Designing an antibody Fv against a DUF732 protein

A largely helical surface that mixes greasy side chains with charged ones poses a double problem. A binder must cover the nonpolar patches closely, yet give each polar group it buries a partner to replace the water lost. The site studied here, on a DUF732 domain-containing protein from Geodermatophilus sabuli, was of this kind.

Target sequence: MPIPAPGQTEAEARDEAYLRILAQRPNLSTDATRLFDLADVTCRGFVTGGTGEDVAADLLDRGLSGADASFVAALATYAYCPLFFEDVVYL

Starting Fv: VH: EVQLQQSGTVLARPGTSVKMSCKASGYTFTSYLIHWVKQRPGQGLEWIGSINPKNGKTNYKQKFKGKAKLTAVTSASTAYMEVNSLTNEDSAVYYCTRDMTLDGVSYWGQGTLVTVSA VL: DIQMTQTTSSLSASLGDRVTIGCRASQDVGNFLNWYQQKPDGAVRLLIYYASNLASGVPSRFSGSGSGTHFSLTISNLEQEDIGTYFCHQLLRRPQTFGSGTKLEIK

All structures and binding effects described here were computed, and none was observed experimentally. Numbering is sequential along each chain. Binder residues are labelled VH or VL, and unlabelled residues belong to the target.

At the start, VH Leu102 in CDR-H3 lay among Ala17, Tyr18, Ile21, Leu75, Tyr78 and Ala79. VL Phe32 covered Ala74, Leu75, Tyr78 and Phe85, while CDR-H1 and CDR-H2 faced the stretch from Pro82 to Asp87. Each mutant was compared with the parent sequence, meaning the best design up to that point.

The first mutant combined VH His35→Arg in CDR-H1 with VH Asp99→Glu in CDR-H3, and predicted binding was unchanged. The histidine had only grazed Glu86, whereas arginine formed a salt bridge with it. The glutamate gave up a faint contact with Pro82, and VH Asn59 lost its hydrogen bond to Glu86. One polar partner may simply have replaced another, so the parent sequence stayed.

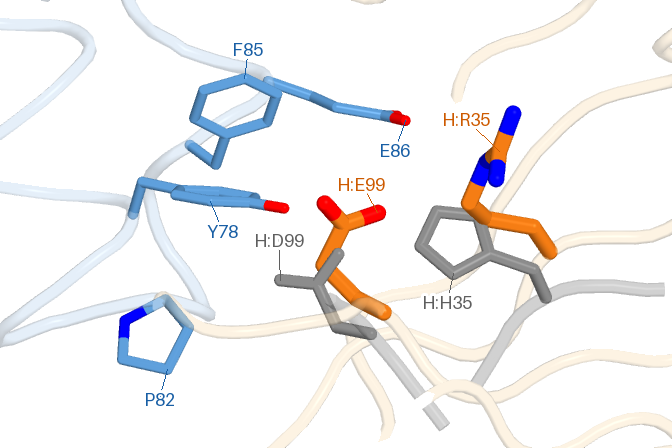
VH His35→Arg and VH Asp99→Glu near Pro82 and Glu86, with old side chains gray, new ones orange and target residues blue. Only one of the repeated predictions is pictured each time, with dashes for its possible hydrogen bonds; a bond that most other predictions lack is treated as absent in the text.

VH Leu33→Phe, in CDR-H1, was predicted to be severely harmful. Leucine had rested against Leu83 and Glu86, but with phenylalanine no reliable binding arrangement emerged. A rigid aromatic ring was plausibly too bulky for this spot.

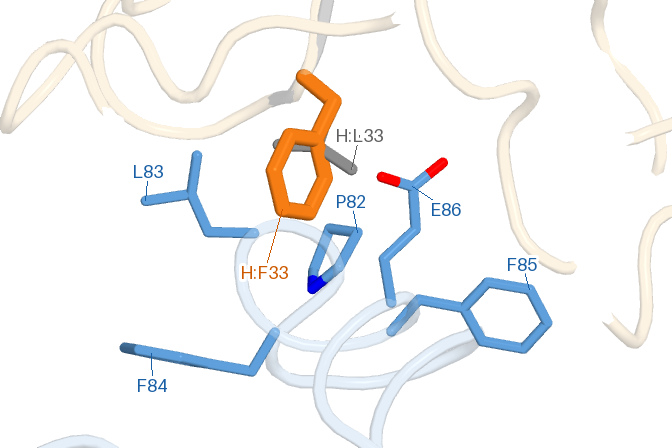
VH Leu33→Phe, laid onto the parent's pose, beside Leu83 and Glu86.

Pairing the framework edit VL Tyr49→Arg with VL Tyr50→Phe in CDR-L2 left predicted binding about the same. Arginine just reached Tyr78, where tyrosine had made no lasting contact. The neighbouring ring kept Ile21 and Leu75 and exchanged Phe71 for Tyr78, suggesting that its hydroxyl was dispensable on this nonpolar patch. Neither edit was kept.

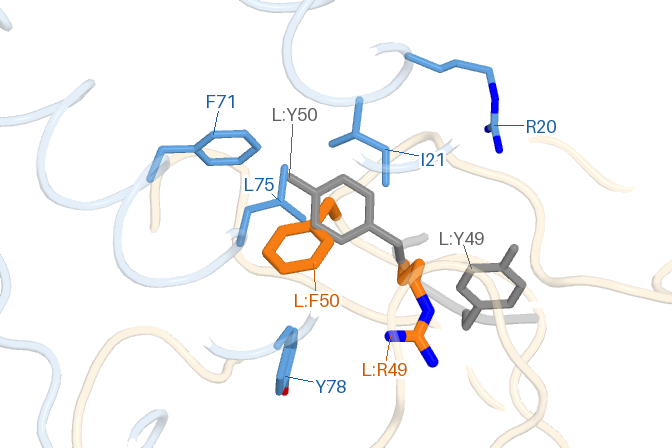
VL Tyr49→Arg and VL Tyr50→Phe with Ile21, Phe71, Leu75 and Tyr78.

With VH Leu33→Asn and, in CDR-L1, VL Gly30→Ser, predicted binding was greatly improved. Asparagine stayed against Leu83 and added a hydrogen bond to its backbone, which a leucine side chain cannot do. Neither glycine nor serine held a steady contact, while VH Thr101 gained Ala79 and VH Asp103 gained Glu10. A compact polar group at VH 33 is the likelier explanation, consistent with the phenylalanine result, although the edits were never separated. Both entered the parent sequence.

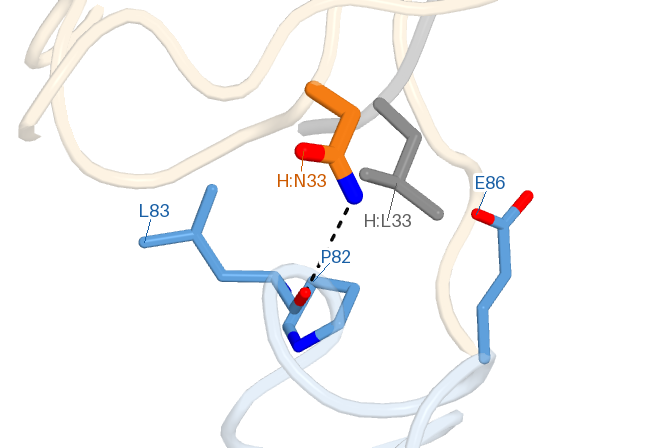
VH Leu33→Asn beside Pro82, Leu83 and Glu86.

VL Asn53→Leu in CDR-L2 and VL Gln96→His in CDR-L3 were together predicted to be helpful. Leucine traded the asparagine's contact with Pro2 for light touches on Ala17, Arg20 and Ile21. Histidine hydrogen-bonded to Glu86, which glutamine had hardly reached, though VL Arg94 lost its bond to that residue's backbone. A donor well placed for the carboxylate may account for the gain, but the leucine could also have contributed. Both edits were carried forward.

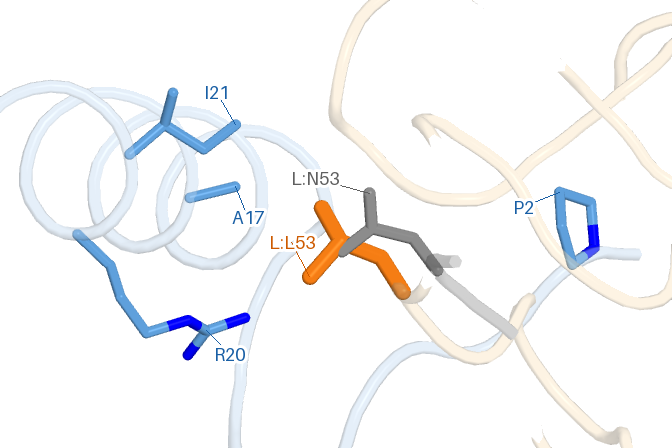
VL Asn53→Leu near Pro2, Ala17, Arg20 and Ile21.

Predicted binding was reduced when VH Asp99→Glu was combined with VL Phe32→Trp in CDR-L1. Aspartate had lain against Pro82, and the longer glutamate brought its negative charge close to Glu86. Tryptophan kept Ala74, Tyr78 and Phe85 and added Leu75. Repulsion is a reasonable suspect, since the same glutamate had been tolerated with an arginine at VH 35, but the larger ring was not cleared of blame. The pair was dropped.

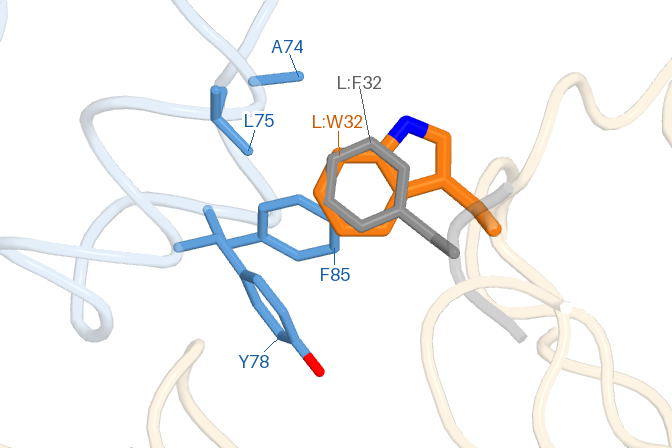
VL Phe32→Trp with Ala74, Leu75, Tyr78 and Phe85.

VH Ser31→Gln, in CDR-H1, was predicted to be harmless. Both side chains merely brushed Pro82 and Leu83, so the longer amide apparently found nothing useful at this edge of the interface. Serine remained.

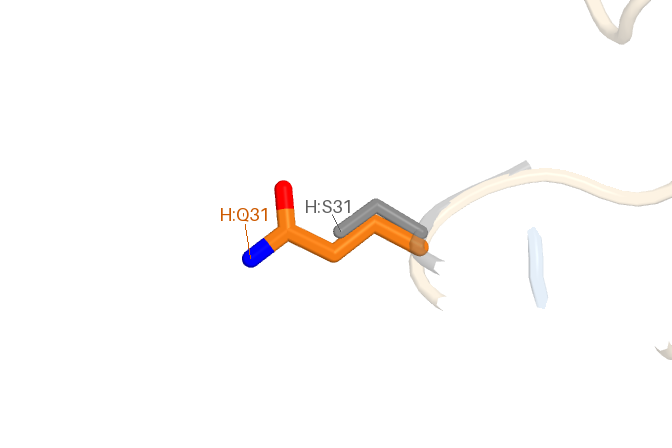
VH Ser31→Gln, with no target residue near enough to be drawn.

A mutant carrying VH Leu102→Ser and, in CDR-L3, VL Arg94→Leu had reduced predicted binding. Serine made hydrogen bonds to the backbones of Met1 and Tyr78, but abandoned the leucine's contacts with Arg14, Ala17, Tyr18, Ile21, Leu75 and Ala79. VL Leu94 still touched Glu86 but could not preserve the arginine's salt bridge, and the whole pose shifted. The new bonds probably failed to repay the lost nonpolar burial and charge pairing, and the mutant was set aside.

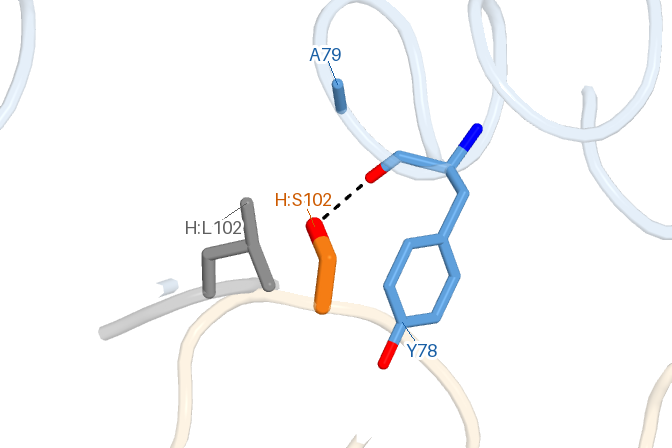
VH Leu102→Ser near Tyr78 and Ala79, with the parent laid onto the new pose.

The combination of VH Asp103→Ile in CDR-H3 and VL Phe32→Met was predicted to be harmful. Isoleucine removed a negative charge from beside Glu10 and extended to Ala13 and Arg14, which looked favorable in itself. Methionine, however, retained only Ala74, releasing Tyr78 and Phe85. Losing the contact between aromatic rings may have outweighed any electrostatic relief, and neither edit was adopted.

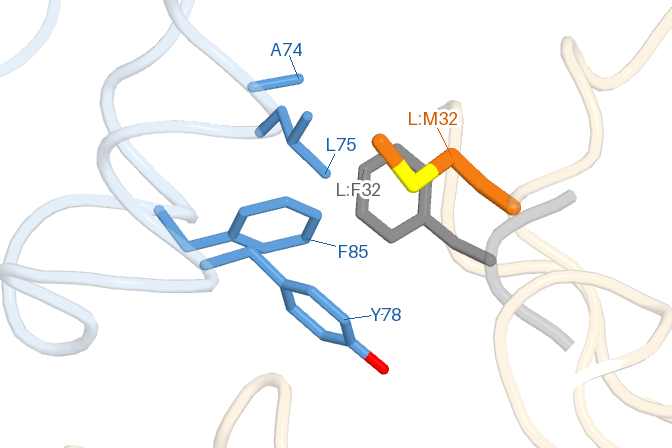
VL Phe32→Met with Ala74, Leu75, Tyr78 and Phe85.

On its own, VH Met100→Gly in CDR-H3 improved predicted binding. Methionine had leaned on Tyr78, which glycine scarcely touched. Yet VH Leu102 now made a backbone-to-backbone hydrogen bond with Tyr78, VH Asp103 made another with Met1, and VH His35 settled against Glu86. Some contacts with Arg14, Ala79 and Pro82 were lost. Glycine's small size and backbone freedom probably let the loop seat itself better, showing how a side chain can touch the target and still be a hindrance. This mutant became the parent sequence.

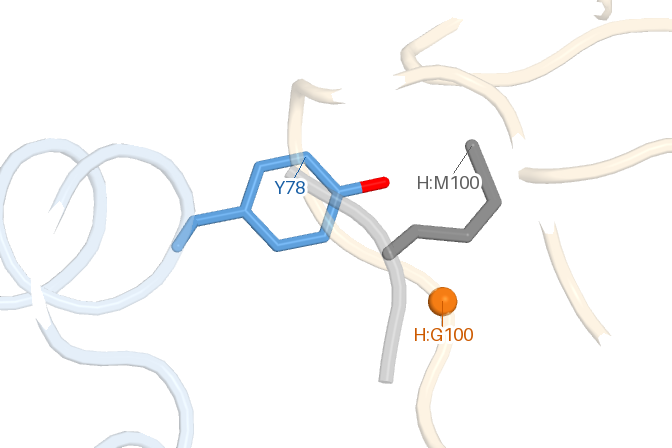
VH Met100→Gly beside Tyr78.

The framework edit VL Tyr49→Phe made no appreciable difference to predicted binding. In this parent, the tyrosine touched Pro2 and hydrogen-bonded to the backbone of Met1. Phenylalanine lost that bond, kept Pro2 and reached Tyr78, apparently an even exchange. Tyrosine was retained.

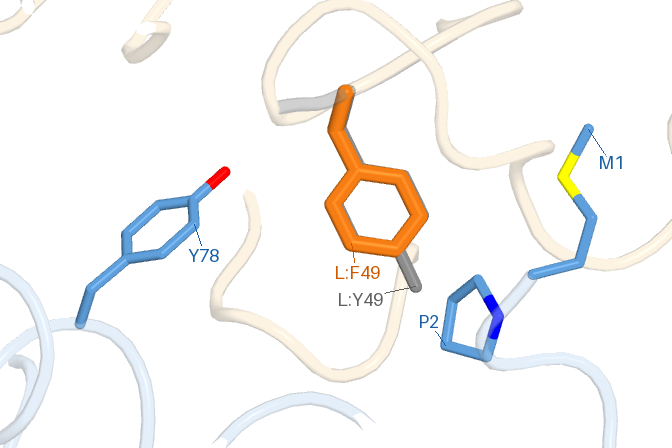
VL Tyr49→Phe with Met1, Pro2 and Tyr78.

Together, VH Thr30→Lys in CDR-H1 and VH Lys54→Phe in CDR-H2 were predicted to be harmless. The new lysine skimmed Leu83 as threonine had, and phenylalanine took over the old lysine's place against that residue. VH Asn52 gained a hydrogen bond to the Leu83 backbone. This rim seemed to accept either a lysine's hydrocarbon stem or a ring, and the parent sequence stood.

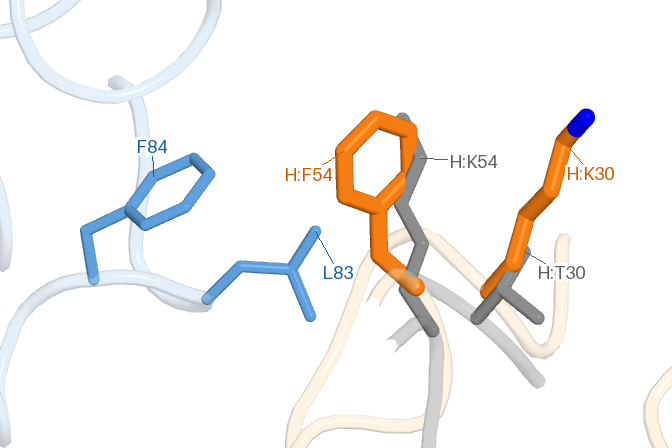
VH Thr30→Lys and VH Lys54→Phe near Leu83 and Phe84.

Predicted binding fell sharply with VH Leu102→Phe and VH Asp103→Tyr. Phenylalanine reached Arg14, Ala17 and Ile21, but lost Tyr18 and the backbone bond to Tyr78. Tyrosine hydrogen-bonded to Arg14 in place of the aspartate's backbone bond to Met1. The adjacent rings may have pushed CDR-H3 out of its close fit despite their new contacts, and both were discarded.

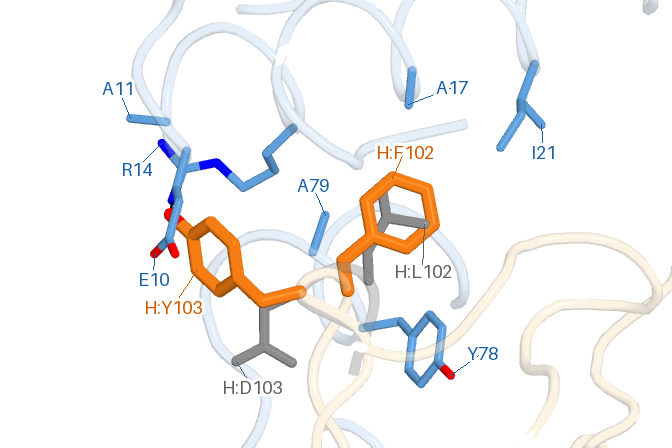
VH Leu102→Phe and VH Asp103→Tyr among Arg14, Ala17, Ile21, Tyr78 and Ala79.

VH Ser50→Glu in CDR-H2, made with VL Phe32→Val, was predicted to be very harmful. Serine had sat at the fringe of Glu86, and phenylalanine had spanned Phe71, Ala74, Leu75, Tyr78 and Phe85. The mutant could not be placed on the target with confidence, so its contacts are unknown. An acid near Glu86, or a valine too short for the aromatic patch, could each have been responsible. The parent sequence was kept.

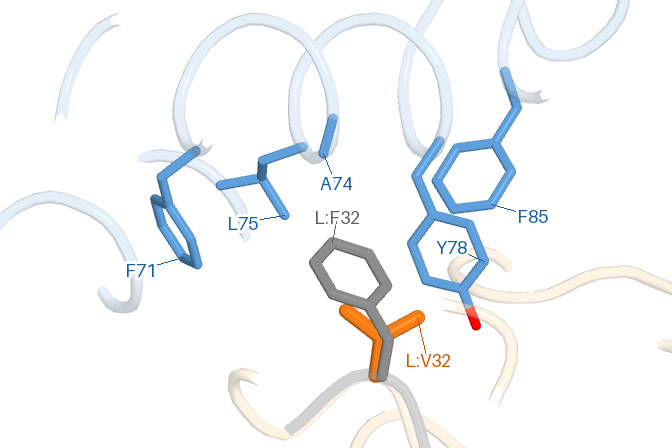
VL Phe32→Val, laid onto the parent's pose, with Phe71, Ala74, Leu75, Tyr78 and Phe85.

For VH Ser31→Gly with VL Asn34→Tyr in CDR-L1, predicted binding was greatly reduced. Glycine remained as marginal to Pro82 and Leu83 as serine had been. Tyrosine pressed against Tyr78 and hydrogen-bonded to it, where asparagine had made only slight contact. Meanwhile VL Leu91 lost Tyr78, VL Phe32 lost Phe71 and VH His35 lost Glu86. Crowding by the new ring is a plausible cause, though glycine could also have loosened CDR-H1. Neither edit survived.

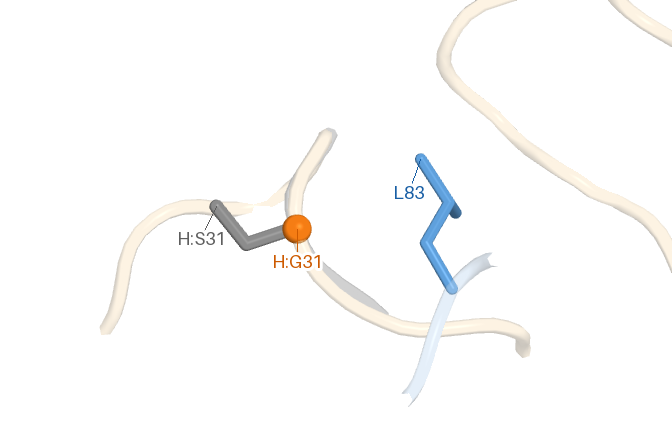
VH Ser31→Gly near Leu83.

Introducing VH Asn59→Asp in CDR-H2 and VH Thr101→Tyr in CDR-H3 was predicted to be harmful. Asparagine had been just within reach of Glu86, whereas aspartate made no persistent contact. Tyrosine kept the threonine's contact with Pro82 and added Tyr78 and Phe85. The contacts do not explain the loss, although extra negative charge or crowding might. The pair was not taken up.

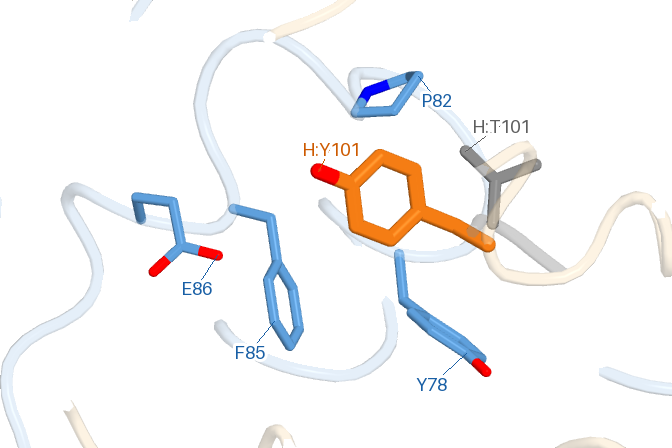
VH Thr101→Tyr with Tyr78, Pro82, Phe85 and Glu86.

Combining VH Gly100→Met with VH Leu102→Pro greatly reduced predicted binding. Methionine returned to Tyr78, undoing an edit predicted to be helpful. Proline touched only Arg14, losing the leucine's hold on Tyr18, Tyr78 and Ala79, and both backbone bonds, to Tyr78 and Met1, disappeared. Proline restricts the backbone and has no amide hydrogen to donate, so it probably compounded the cost of the methionine. The parent sequence was left as it was.

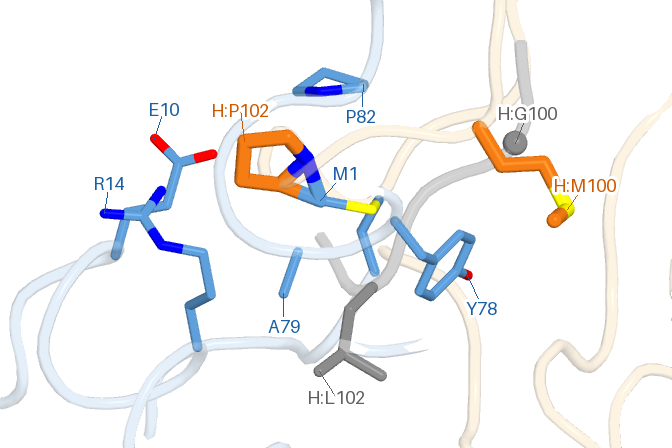
VH Gly100→Met and VH Leu102→Pro near Met1, Arg14, Tyr78 and Ala79, with the parent laid onto the new pose.

The best design overall therefore carried VH Leu33→Asn, VH Met100→Gly, VL Gly30→Ser, VL Asn53→Leu and VL Gln96→His. Its predicted binding was greatly improved over the start, and its interface was modelled with confidence. In that model, VH Asn33 hydrogen-bonded to the backbones of both Pro82 and Leu83, and VL Ser30 had come to touch Phe71.

Final Fv: VH: EVQLQQSGTVLARPGTSVKMSCKASGYTFTSYNIHWVKQRPGQGLEWIGSINPKNGKTNYKQKFKGKAKLTAVTSASTAYMEVNSLTNEDSAVYYCTRDGTLDGVSYWGQGTLVTVSA VL: DIQMTQTTSSLSASLGDRVTIGCRASQDVSNFLNWYQQKPDGAVRLLIYYASLLASGVPSRFSGSGSGTHFSLTISNLEQEDIGTYFCHQLLRRPHTFGSGTKLEIK

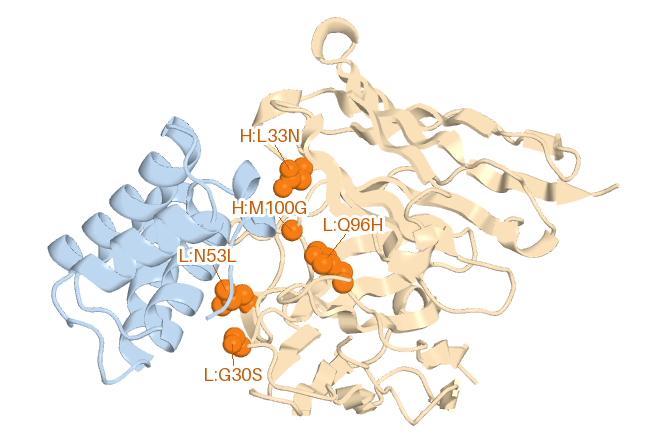
The final complex, with the target pale blue, the binder pale orange and side chains that differ from the start as orange spheres.

For this target, the predictions favored nonpolar side chains of well-matched size around Tyr78: leucine at VH 102, and phenylalanine at VL 32 supported by VL Leu91. Every replacement of VH Leu102 or VL Phe32 lowered predicted binding, although each came with a second edit. Glycine was preferred to methionine at VH 100, apparently letting CDR-H3 bond through its backbone. On the polar side, the models favored a compact hydrogen-bonding residue at VH 33, and donors or positive charges facing the acids, with VL Arg94 and VL His96 at Glu86 and VH Lys57 at Asp87. VH 30, 31 and 54 and VL 49 and 50 tolerated some change without predicted gain. The predictions argued against a ring at VH 33 and, less directly, against added acids near Glu86, proline at VH 102, and large rings at VH 101 to 103 or VL 34.